The target is phosphoribosylformylglycinamidine synthase subunit PurS, from Actinomycetota.

Target sequence: MARVVVDVVIKPEILDPQGKAILAALGRLGHPGVSSVRQGKHFELDVDDSVSDADLEQLAEQVLANPVIENWTVTRLDTAAGAAGAAGAAADGQPQSSGTTVTP

Starting minibinder sequence: SKEKKFYLYANYFYYRYQGPGSSVSKEDWAKLMKKLKKKISVEKLEDAMVEIAELGIESAEKVLKFLQKVAEEN

Folding the sequences together gives this model.
């Protein structure tokens, strides 16, 4: 079993209406120091070891993202070492950095 | 280009507002975008997209009605 993260965001050249709406709300609520917001989707998958990087890119493109307007990244996390080590590291409050990023 | 942006935004609306109870098809969004392209600028469409998000409208049917009114008001 492996843990996979897929992050999906609207392409930077395309309007993100939800991000703009959030930015406007932040200004009204007293946070004018925030100059931009972009909203995305975060997916966490548990897959067996037979699932290839090509399979992961395909399912991200076909199901998780709209490839016309969105970019995505697939990160395969270490399962055994990462799970045990990450639990200890998380207790120290340090951000998790163990993972393999896969790009198209 | 105006044609490319309206095409991209037809895709945006379909994926953003698809869900249980929605009867608005991808073709319906494409037809609406073709109508809007003849009547409004890309900037006016983008302003409407932000306003829909600010108002919290989540129903595809209500979004479609909102955009139809934008087209009628130009």
């Amino acid at each position: 079993m492996a843990r996979v993260v897929v992050d999906v965001v609207i392409k930077p050249e395309i309007l993100d209406p939800q991000g703009k709406a959030i930015l406007a709300a932040l200004g009204r609520l007293g946070h004018p120091g925030v100059s931009s917001v972009r909203q995305g989707k975060h997916f966490e998958l548990d897959v067996d070891d037979s699932v290839s990087d090509a399979d992961l890119e395909q399912l991200a493109e076909q199901v998780l993202a709209n490839p016309v307007i969105e970019n995505w990244t697939v990160t395969r996390l270490d399962t055994a070492a990462g799970a045990a080590g990450a639990a200890g590291a998380a207790a120290d409050g340090q951000p998790q950095s163990s993972g393999t990023t896969v790009t198209p | 280009s105006k044609e490319k942006k309206f095409y991209l935004y037809a895709n945006y609306f379909y994926y953003r507002y698809q869900g249980p109870g929605s009867s608005v098809s991808k073709e319906d969004w494409a037809k609406l975008m073709k109508k809007l392209k003849k009547k409004i600028s890309v900037e006016k469409l983008e302003d409407a997209m932000v306003e829909i998000a600010e108002l919290g409208i989540e129903s595809a049917e209500k979004v479609l009605k909102f955009l139809q009114k934008v087209a009628e008001e130009n």

All structures here are predicted, and every binding outcome is computed from them rather than measured.

Step 1 makes two substitutions in the binder: L to M at position 8, in the first helix, and A to V at position 53, in the third. The starting design has no reliable docked position, so neither old residue has known contacts. Predicted binding strength is far higher than at the start, and this variant becomes the incumbent. M8 lies against the target's K11, E13, I14, V68 and I69, while V53 meets its helical residues P17, Q18 and A21. A flexible methionine and a fuller side chain at 53 plausibly anchor two separate patches, but their contributions cannot be separated.

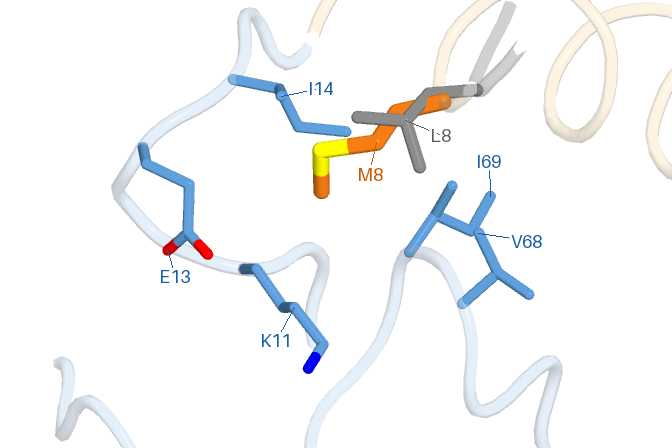
L to M at binder position 8, with the old side chain gray, the new one orange, and the target's K11, E13, I14, V68 and I69 blue. Only one of the repeated predictions is pictured each time, with dashes for its possible hydrogen bonds; the description keeps to bonds found in a majority of the models.

Step 2 changes Y to D at position 15 of the binder's first helix, where the tyrosine hydrogen-bonds to the target's K41 and rests on its N66. With aspartate, the binder is expected to bind more tightly, and the substitution is kept. D15 gives up those contacts and sits near the target's similarly charged E70, which by itself does not explain a gain. The binder's Y12 now reaches the target's I10, so removing a bulky ring may let the helix settle better.

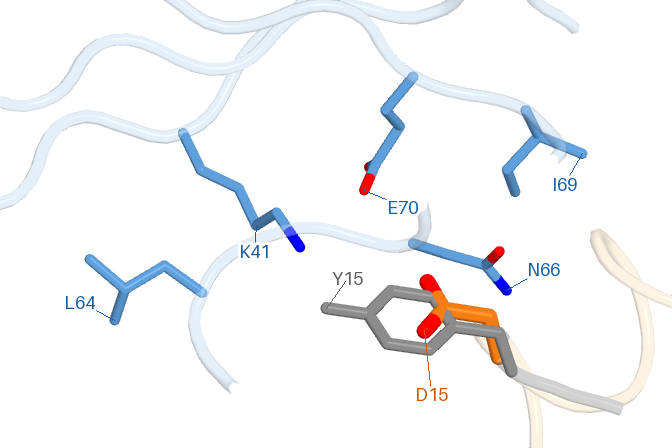
Y to D at binder position 15, with the target's K41, L64, N66, I69 and E70.

Step 3 changes Y to E at binder position 12, whose ring lies against the target's I10, P17 and I69. The variant is predicted to bind far less avidly than the incumbent and is dropped. The model cannot place it with any certainty. These target residues are all nonpolar, and a carboxylate among them would probably shed water without finding a compensating partner.

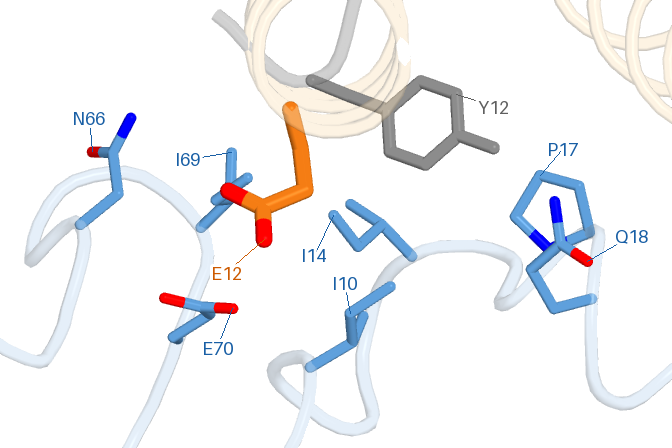
Y to E at binder position 12, overlaid on the earlier design's pose, with the target's I10, I14, P17, Q18, N66, I69 and E70.

Step 4 changes R to K at position 16 of the binder's first helix, where the arginine only grazes the target's Q18. Computed binding strength is about level with the incumbent's, so R16 stays. Lysine makes the same glancing contact. Both side chains are long and positive, which may be all this position needs.

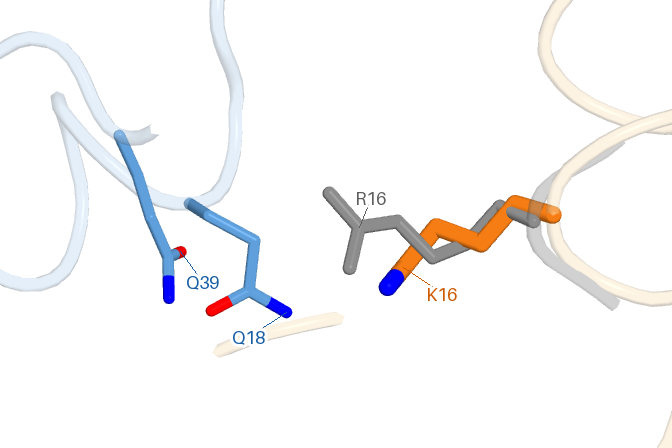
R to K at binder position 16, with the target's Q18 and Q39.

Step 5 changes M to F at binder position 8, where the methionine nestles against the target's I14, V68 and I69. With phenylalanine, the binder is expected to bind far less tightly, and M8 is retained. No dependable binding mode emerges. Both residues are hydrophobic, so shape is the likely difference: a rigid ring may not fit where a slender chain can bend between the target's loops.

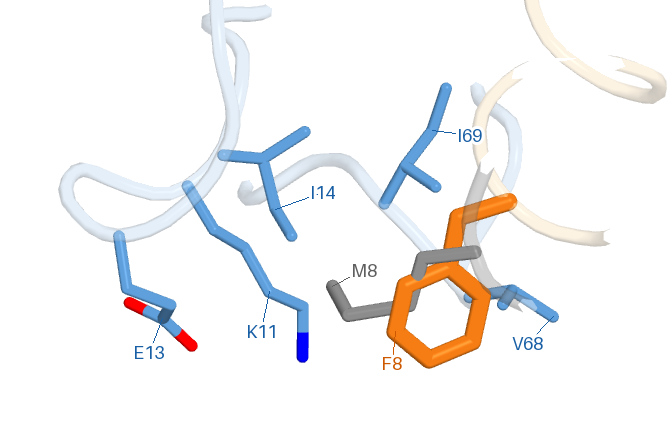
M to F at binder position 8, with the target's K11, E13, I14, V68 and I69.

Step 6 changes Y to F at binder position 7, which leans on the target's V68 from the first helix. The variant is predicted to bind about as well as the incumbent, and Y7 stays. Phenylalanine keeps the V68 contact, suggesting that the ring supplies the packing and the hydroxyl adds little.

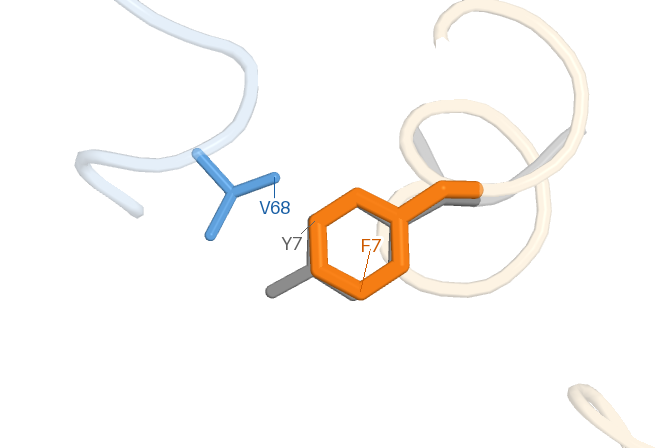
Y to F at binder position 7, with the target's V68.

Step 7 changes R to E at binder position 16, replacing the arginine that brushes the target's Q18. Modelled binding strength falls far below the incumbent's, and the variant is discarded. It has no trustworthy docked position. Losing so faint a contact hardly accounts for this, but lysine's tolerance points to charge. Glutamate may be unwelcome beside the binder's D15, which already lies near the target's acidic E70.

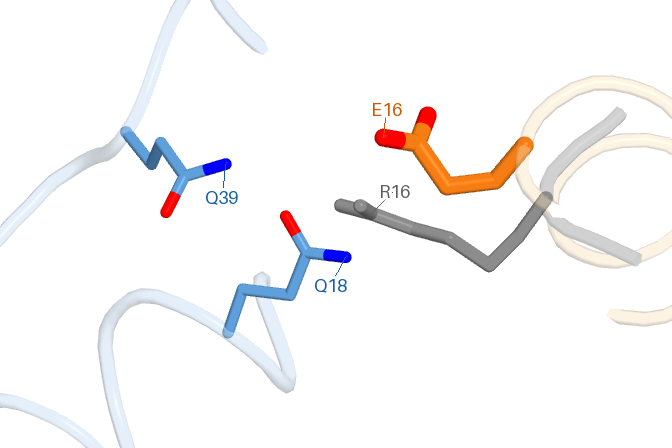
R to E at binder position 16, with the target's Q18 and Q39.

Step 8 changes E to N at position 46, in the binder's third helix, where the glutamate rests against the target's loop residue L15. With asparagine, the binder is expected to bind far less tightly, so E46 remains. The predicted complex is no longer well defined. Asparagine is shorter, uncharged and less favorable in a helix, and any of these differences could be responsible.

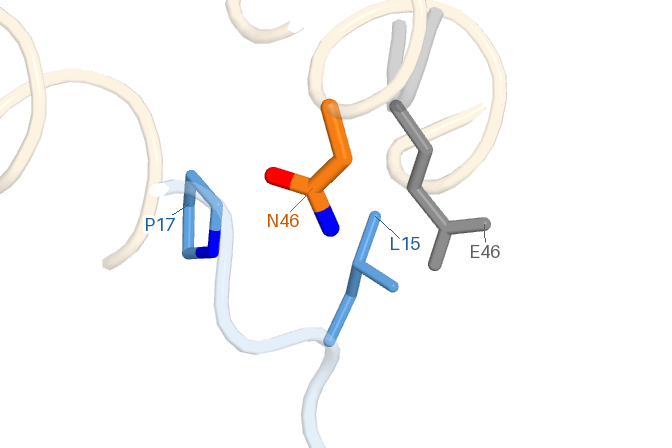
E to N at binder position 46, with the target's L15 and P17.

Step 9 changes M to L at binder position 8 and V to A at position 53, restoring the starting residues. In the incumbent, M8 touches the target's I14, V68 and I69, and V53 its P17, Q18 and A21. The variant is predicted to bind far less avidly, and neither substitution is kept. It still docks, but L8 misses I69 and A53 misses A21. Shorter side chains appear to leave both patches underfilled, though the loss cannot be assigned to either alone.

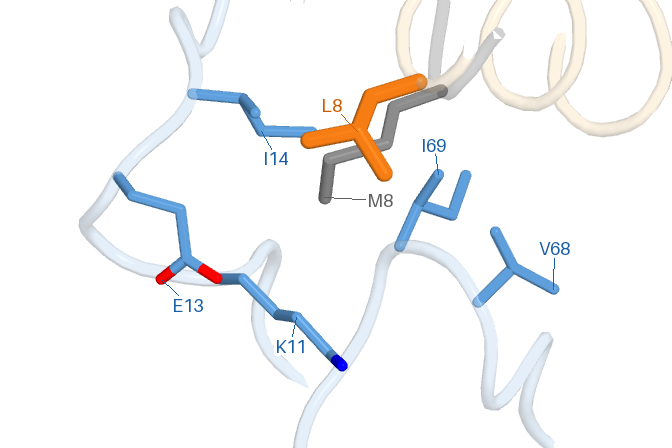
M to L at binder position 8, with the target's K11, E13, I14, V68 and I69.

Step 10 changes Y to L at binder position 12, removing the ring that covers the target's I10, P17 and I69. Predicted binding strength is roughly unchanged, and the incumbent keeps Y12. Leucine holds P17 and I69 but not I10, while the binder's M8 picks up the target's K11 and its D15 picks up I69. Aromaticity seems dispensable if a sizeable nonpolar side chain reaches the patch, and the neighboring contacts may offset the lost one.

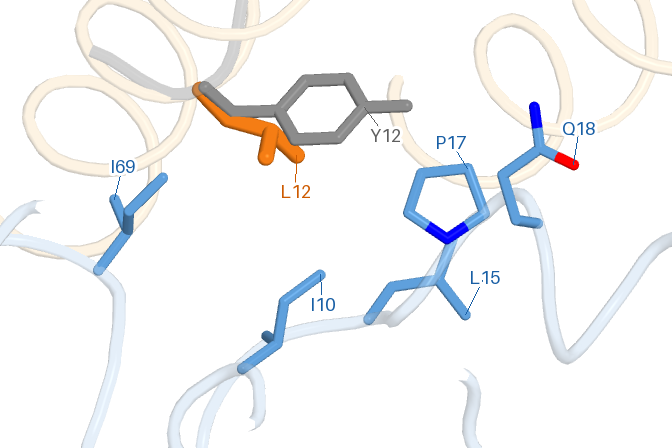
Y to L at binder position 12, with the target's I10, L15, P17, Q18 and I69.

Step 11 changes E to I at binder position 46, again replacing the glutamate that lies on the target's L15. With isoleucine, the binder is expected to bind far less tightly, and the variant is set aside. Its placement on the target is uncertain. A greasy residue might look a natural partner for leucine, yet it fares as poorly as asparagine. Both lack glutamate's reach and charge, and the packing contact does not reveal which matters.

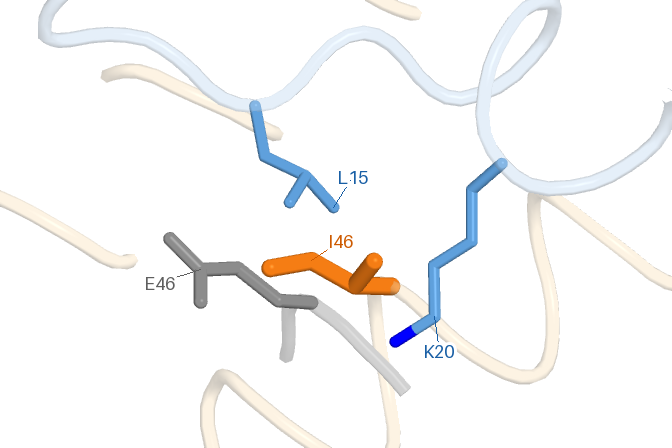
E to I at binder position 46, with the target's L15 and K20.

Step 12 changes E to T at position 58, a binder loop residue with no consistent contact with the target. The variant is predicted to bind more avidly and becomes the new incumbent. T58 makes no lasting contact either, but the interface shifts. The binder's R16 forms a salt bridge with the target's E70, although it also nears the positive K41. The binder's D15 gains packing against the target's I69, and its Y9 loses packing against L15. The benefit is presumably indirect, through loop shape or overall charge, and the contacts do not show how it arises.

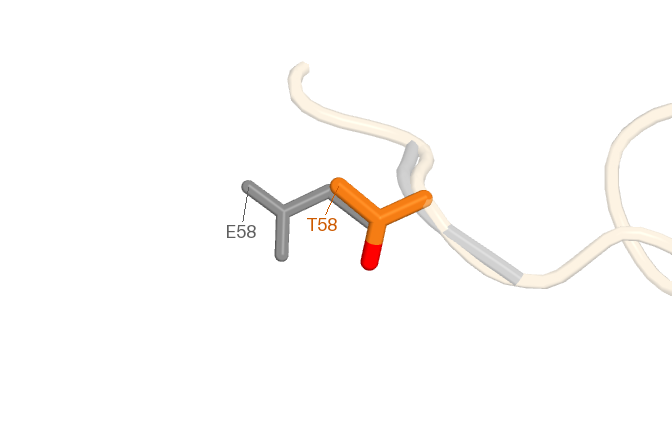
E to T at binder position 58, with no target residue near enough to be drawn.

Step 13 changes M to F at binder position 8 and R to V at position 16. M8 now contacts the target's E13, I14, V68 and I69, while R16 pairs with E70 close to K41. Computed binding strength is far lower than the incumbent's, and both substitutions are dropped. No convincing complex is found. Valine cannot form the salt bridge, but phenylalanine alone was heavily penalized in step 5, so this says little about valine itself.

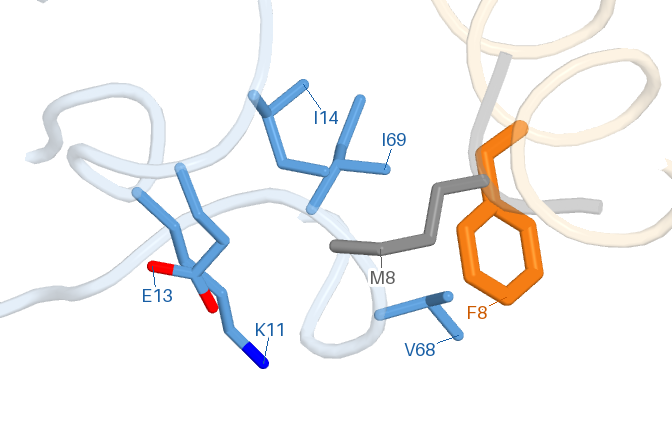
M to F at binder position 8, with the target's K11, E13, I14, V68 and I69.

Step 14 changes M to H at position 49 of the binder's third helix, where the methionine sits against the target's P17. With histidine, the binder is expected to bind far less tightly, so M49 stays. The model settles on no clear docking. A stiff, polar ring is probably a poor replacement for a pliable hydrophobic chain over proline's nonpolar surface.

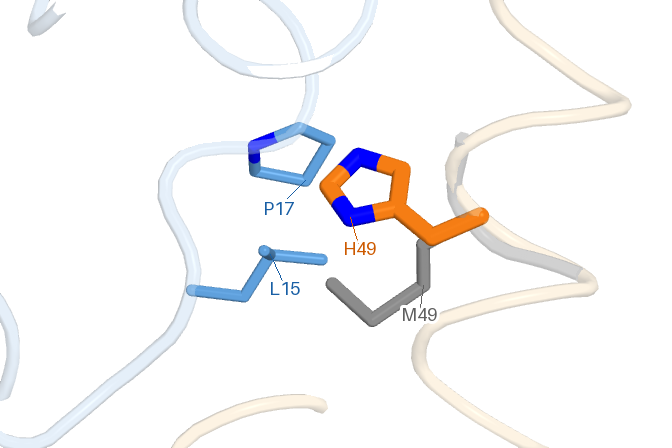
M to H at binder position 49, overlaid on the earlier design's pose, with the target's L15 and P17.

Step 15 revisits Y to F at binder position 7, now alongside T58, with the tyrosine still on the target's V68. The variant is predicted to bind about as well as the incumbent, which is left unchanged. F7 preserves the contact, so the hydroxyl looks unimportant in both backgrounds.

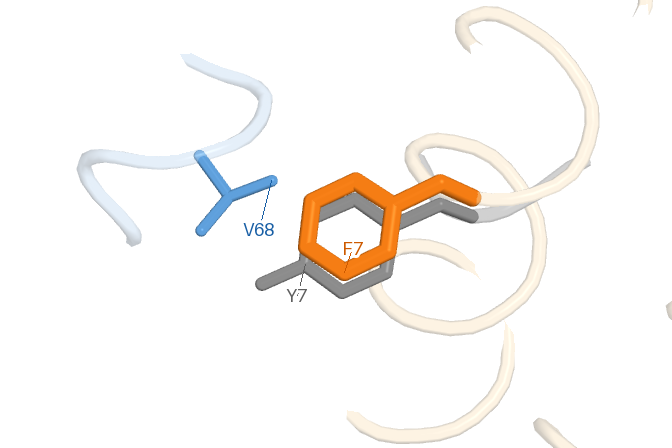
Y to F at binder position 7, with the target's V68.

Step 16 changes M to P at binder position 49, removing the methionine that touches the target's P17. Modelled binding strength is far below the incumbent's, and the substitution is rejected. The variant cannot be docked reliably. Like histidine, proline lacks methionine's flexible reach, and without a backbone amide hydrogen it may also distort the helix carrying the binder's E46, V50 and V53.

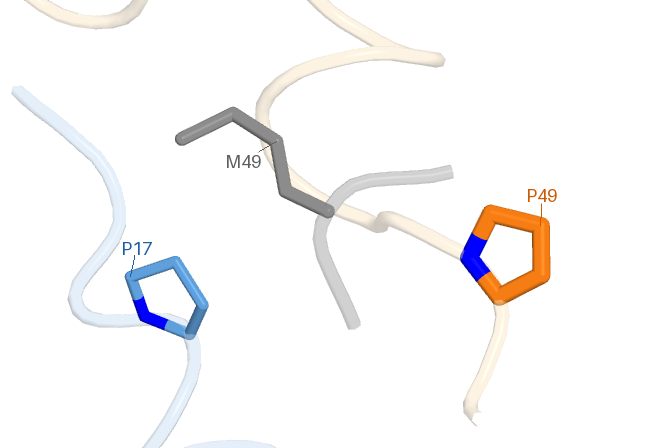
P replacing M at binder position 49, overlaid on the earlier design's pose, with the target's P17.

Step 17 changes Y to V at binder position 12, where the tyrosine spans the target's I10, P17 and I69. With valine, the binder is expected to bind far less tightly, and Y12 is retained. There is no dependable arrangement to inspect. Since leucine is tolerated and glutamate is not, the site seems to need both nonpolar character and length. Valine is probably too short, and its branching near the backbone suits a helix less well.

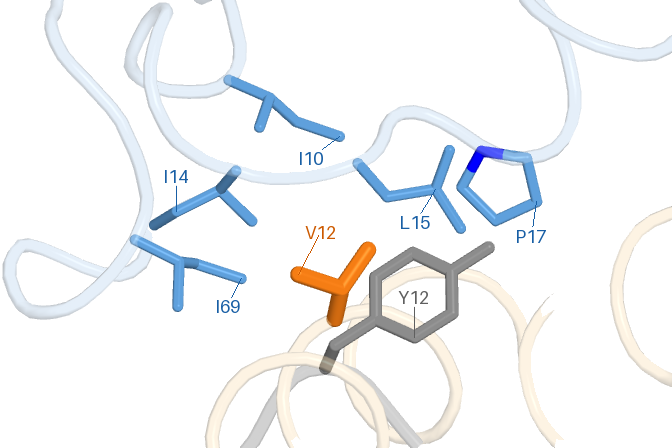
Y to V at binder position 12, with the target's I10, I14, L15, P17 and I69.

Step 18 changes V to L at position 50 of the binder's third helix, where the valine meets the target's K20 and A21. The variant is predicted to bind far less avidly than the incumbent and is not kept. It still docks: L50 holds K20, loses A21 and reaches L15 and P17, while the binder's Y9 regains its packing on the target's L15. New contacts need not mean a better fit, and the longer side chain may keep the two helices from lying flush.

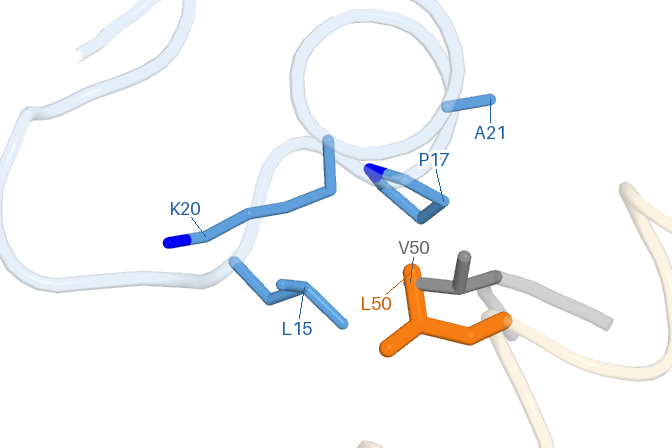
V to L at binder position 50, with the target's L15, P17, K20 and A21.

Step 19 changes N to Y at position 11 of the binder's first helix, where the asparagine touches the target's V68. Predicted binding strength is about level with the incumbent's, so N11 stays. Tyrosine makes the same contact and adds no other, suggesting room for a large side chain but little reward for it.

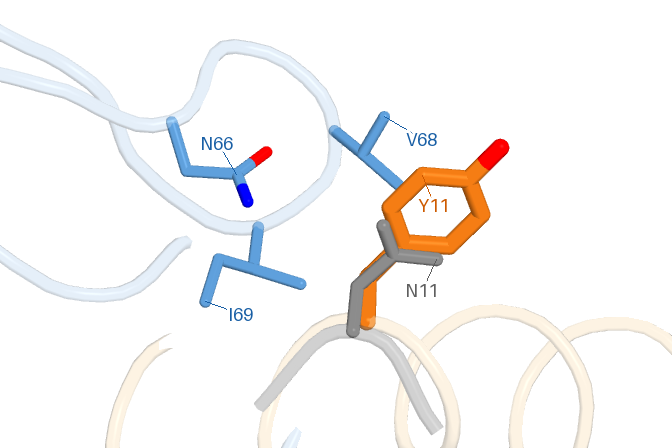
N to Y at binder position 11, with the target's N66, V68 and I69.

The best design is the incumbent from step 12, which carries L to M at position 8, Y to D at 15, A to V at 53 and E to T at 58. Its interface is confidently modelled, and it is predicted to bind far more strongly than the starting design.

Final sequence: SKEKKFYMYANYFYDRYQGPGSSVSKEDWAKLMKKLKKKISVEKLEDAMVEIVELGITSAEKVLKFLQKVAEEN

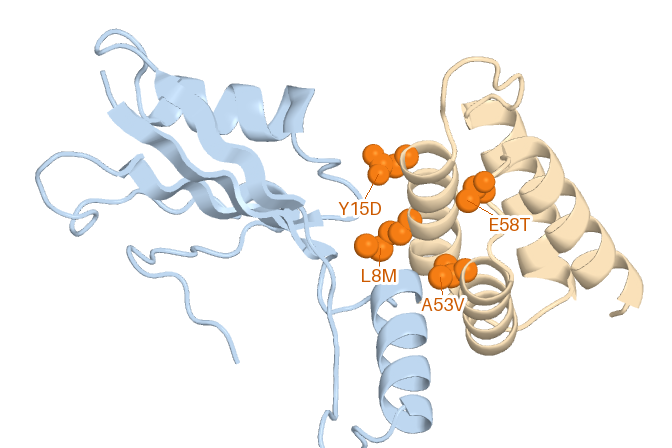
The whole final complex, with the target pale blue, the binder pale orange and the side chains that differ from the start as orange spheres.

The predictions favor a binder that covers this target's nonpolar surface with closely fitted side chains from two helices. On the binder's first helix, position 8 prefers flexible methionine to phenylalanine against the target's I14, V68 and I69. Position 12 needs a large hydrophobic residue, tyrosine or leucine, over P17 and I69, and should avoid valine and glutamate. Positions 7 and 11, beside the target's V68, are more forgiving, taking tyrosine or phenylalanine and asparagine or tyrosine respectively. The binder's K5 and Y9 hydrogen-bond to the backbone of the target's E13 and L15, though neither was varied. Near the target's E70, the models prefer aspartate to tyrosine at binder position 15, and a positive side chain to an acidic one at 16.

On the binder's third helix, the predictions favor glutamate at 46 against the target's L15, methionine at 49 against P17, and compact valine at 50 against K20 and A21. Valine at 53 covers P17, Q18 and A21, but is supported only together with M8. Away from the interface, threonine is preferred to glutamate at 58. The substitutions to avoid on this helix are asparagine or isoleucine at 46, histidine or proline at 49, and leucine at 50, since being hydrophobic is not enough here without the shape to match.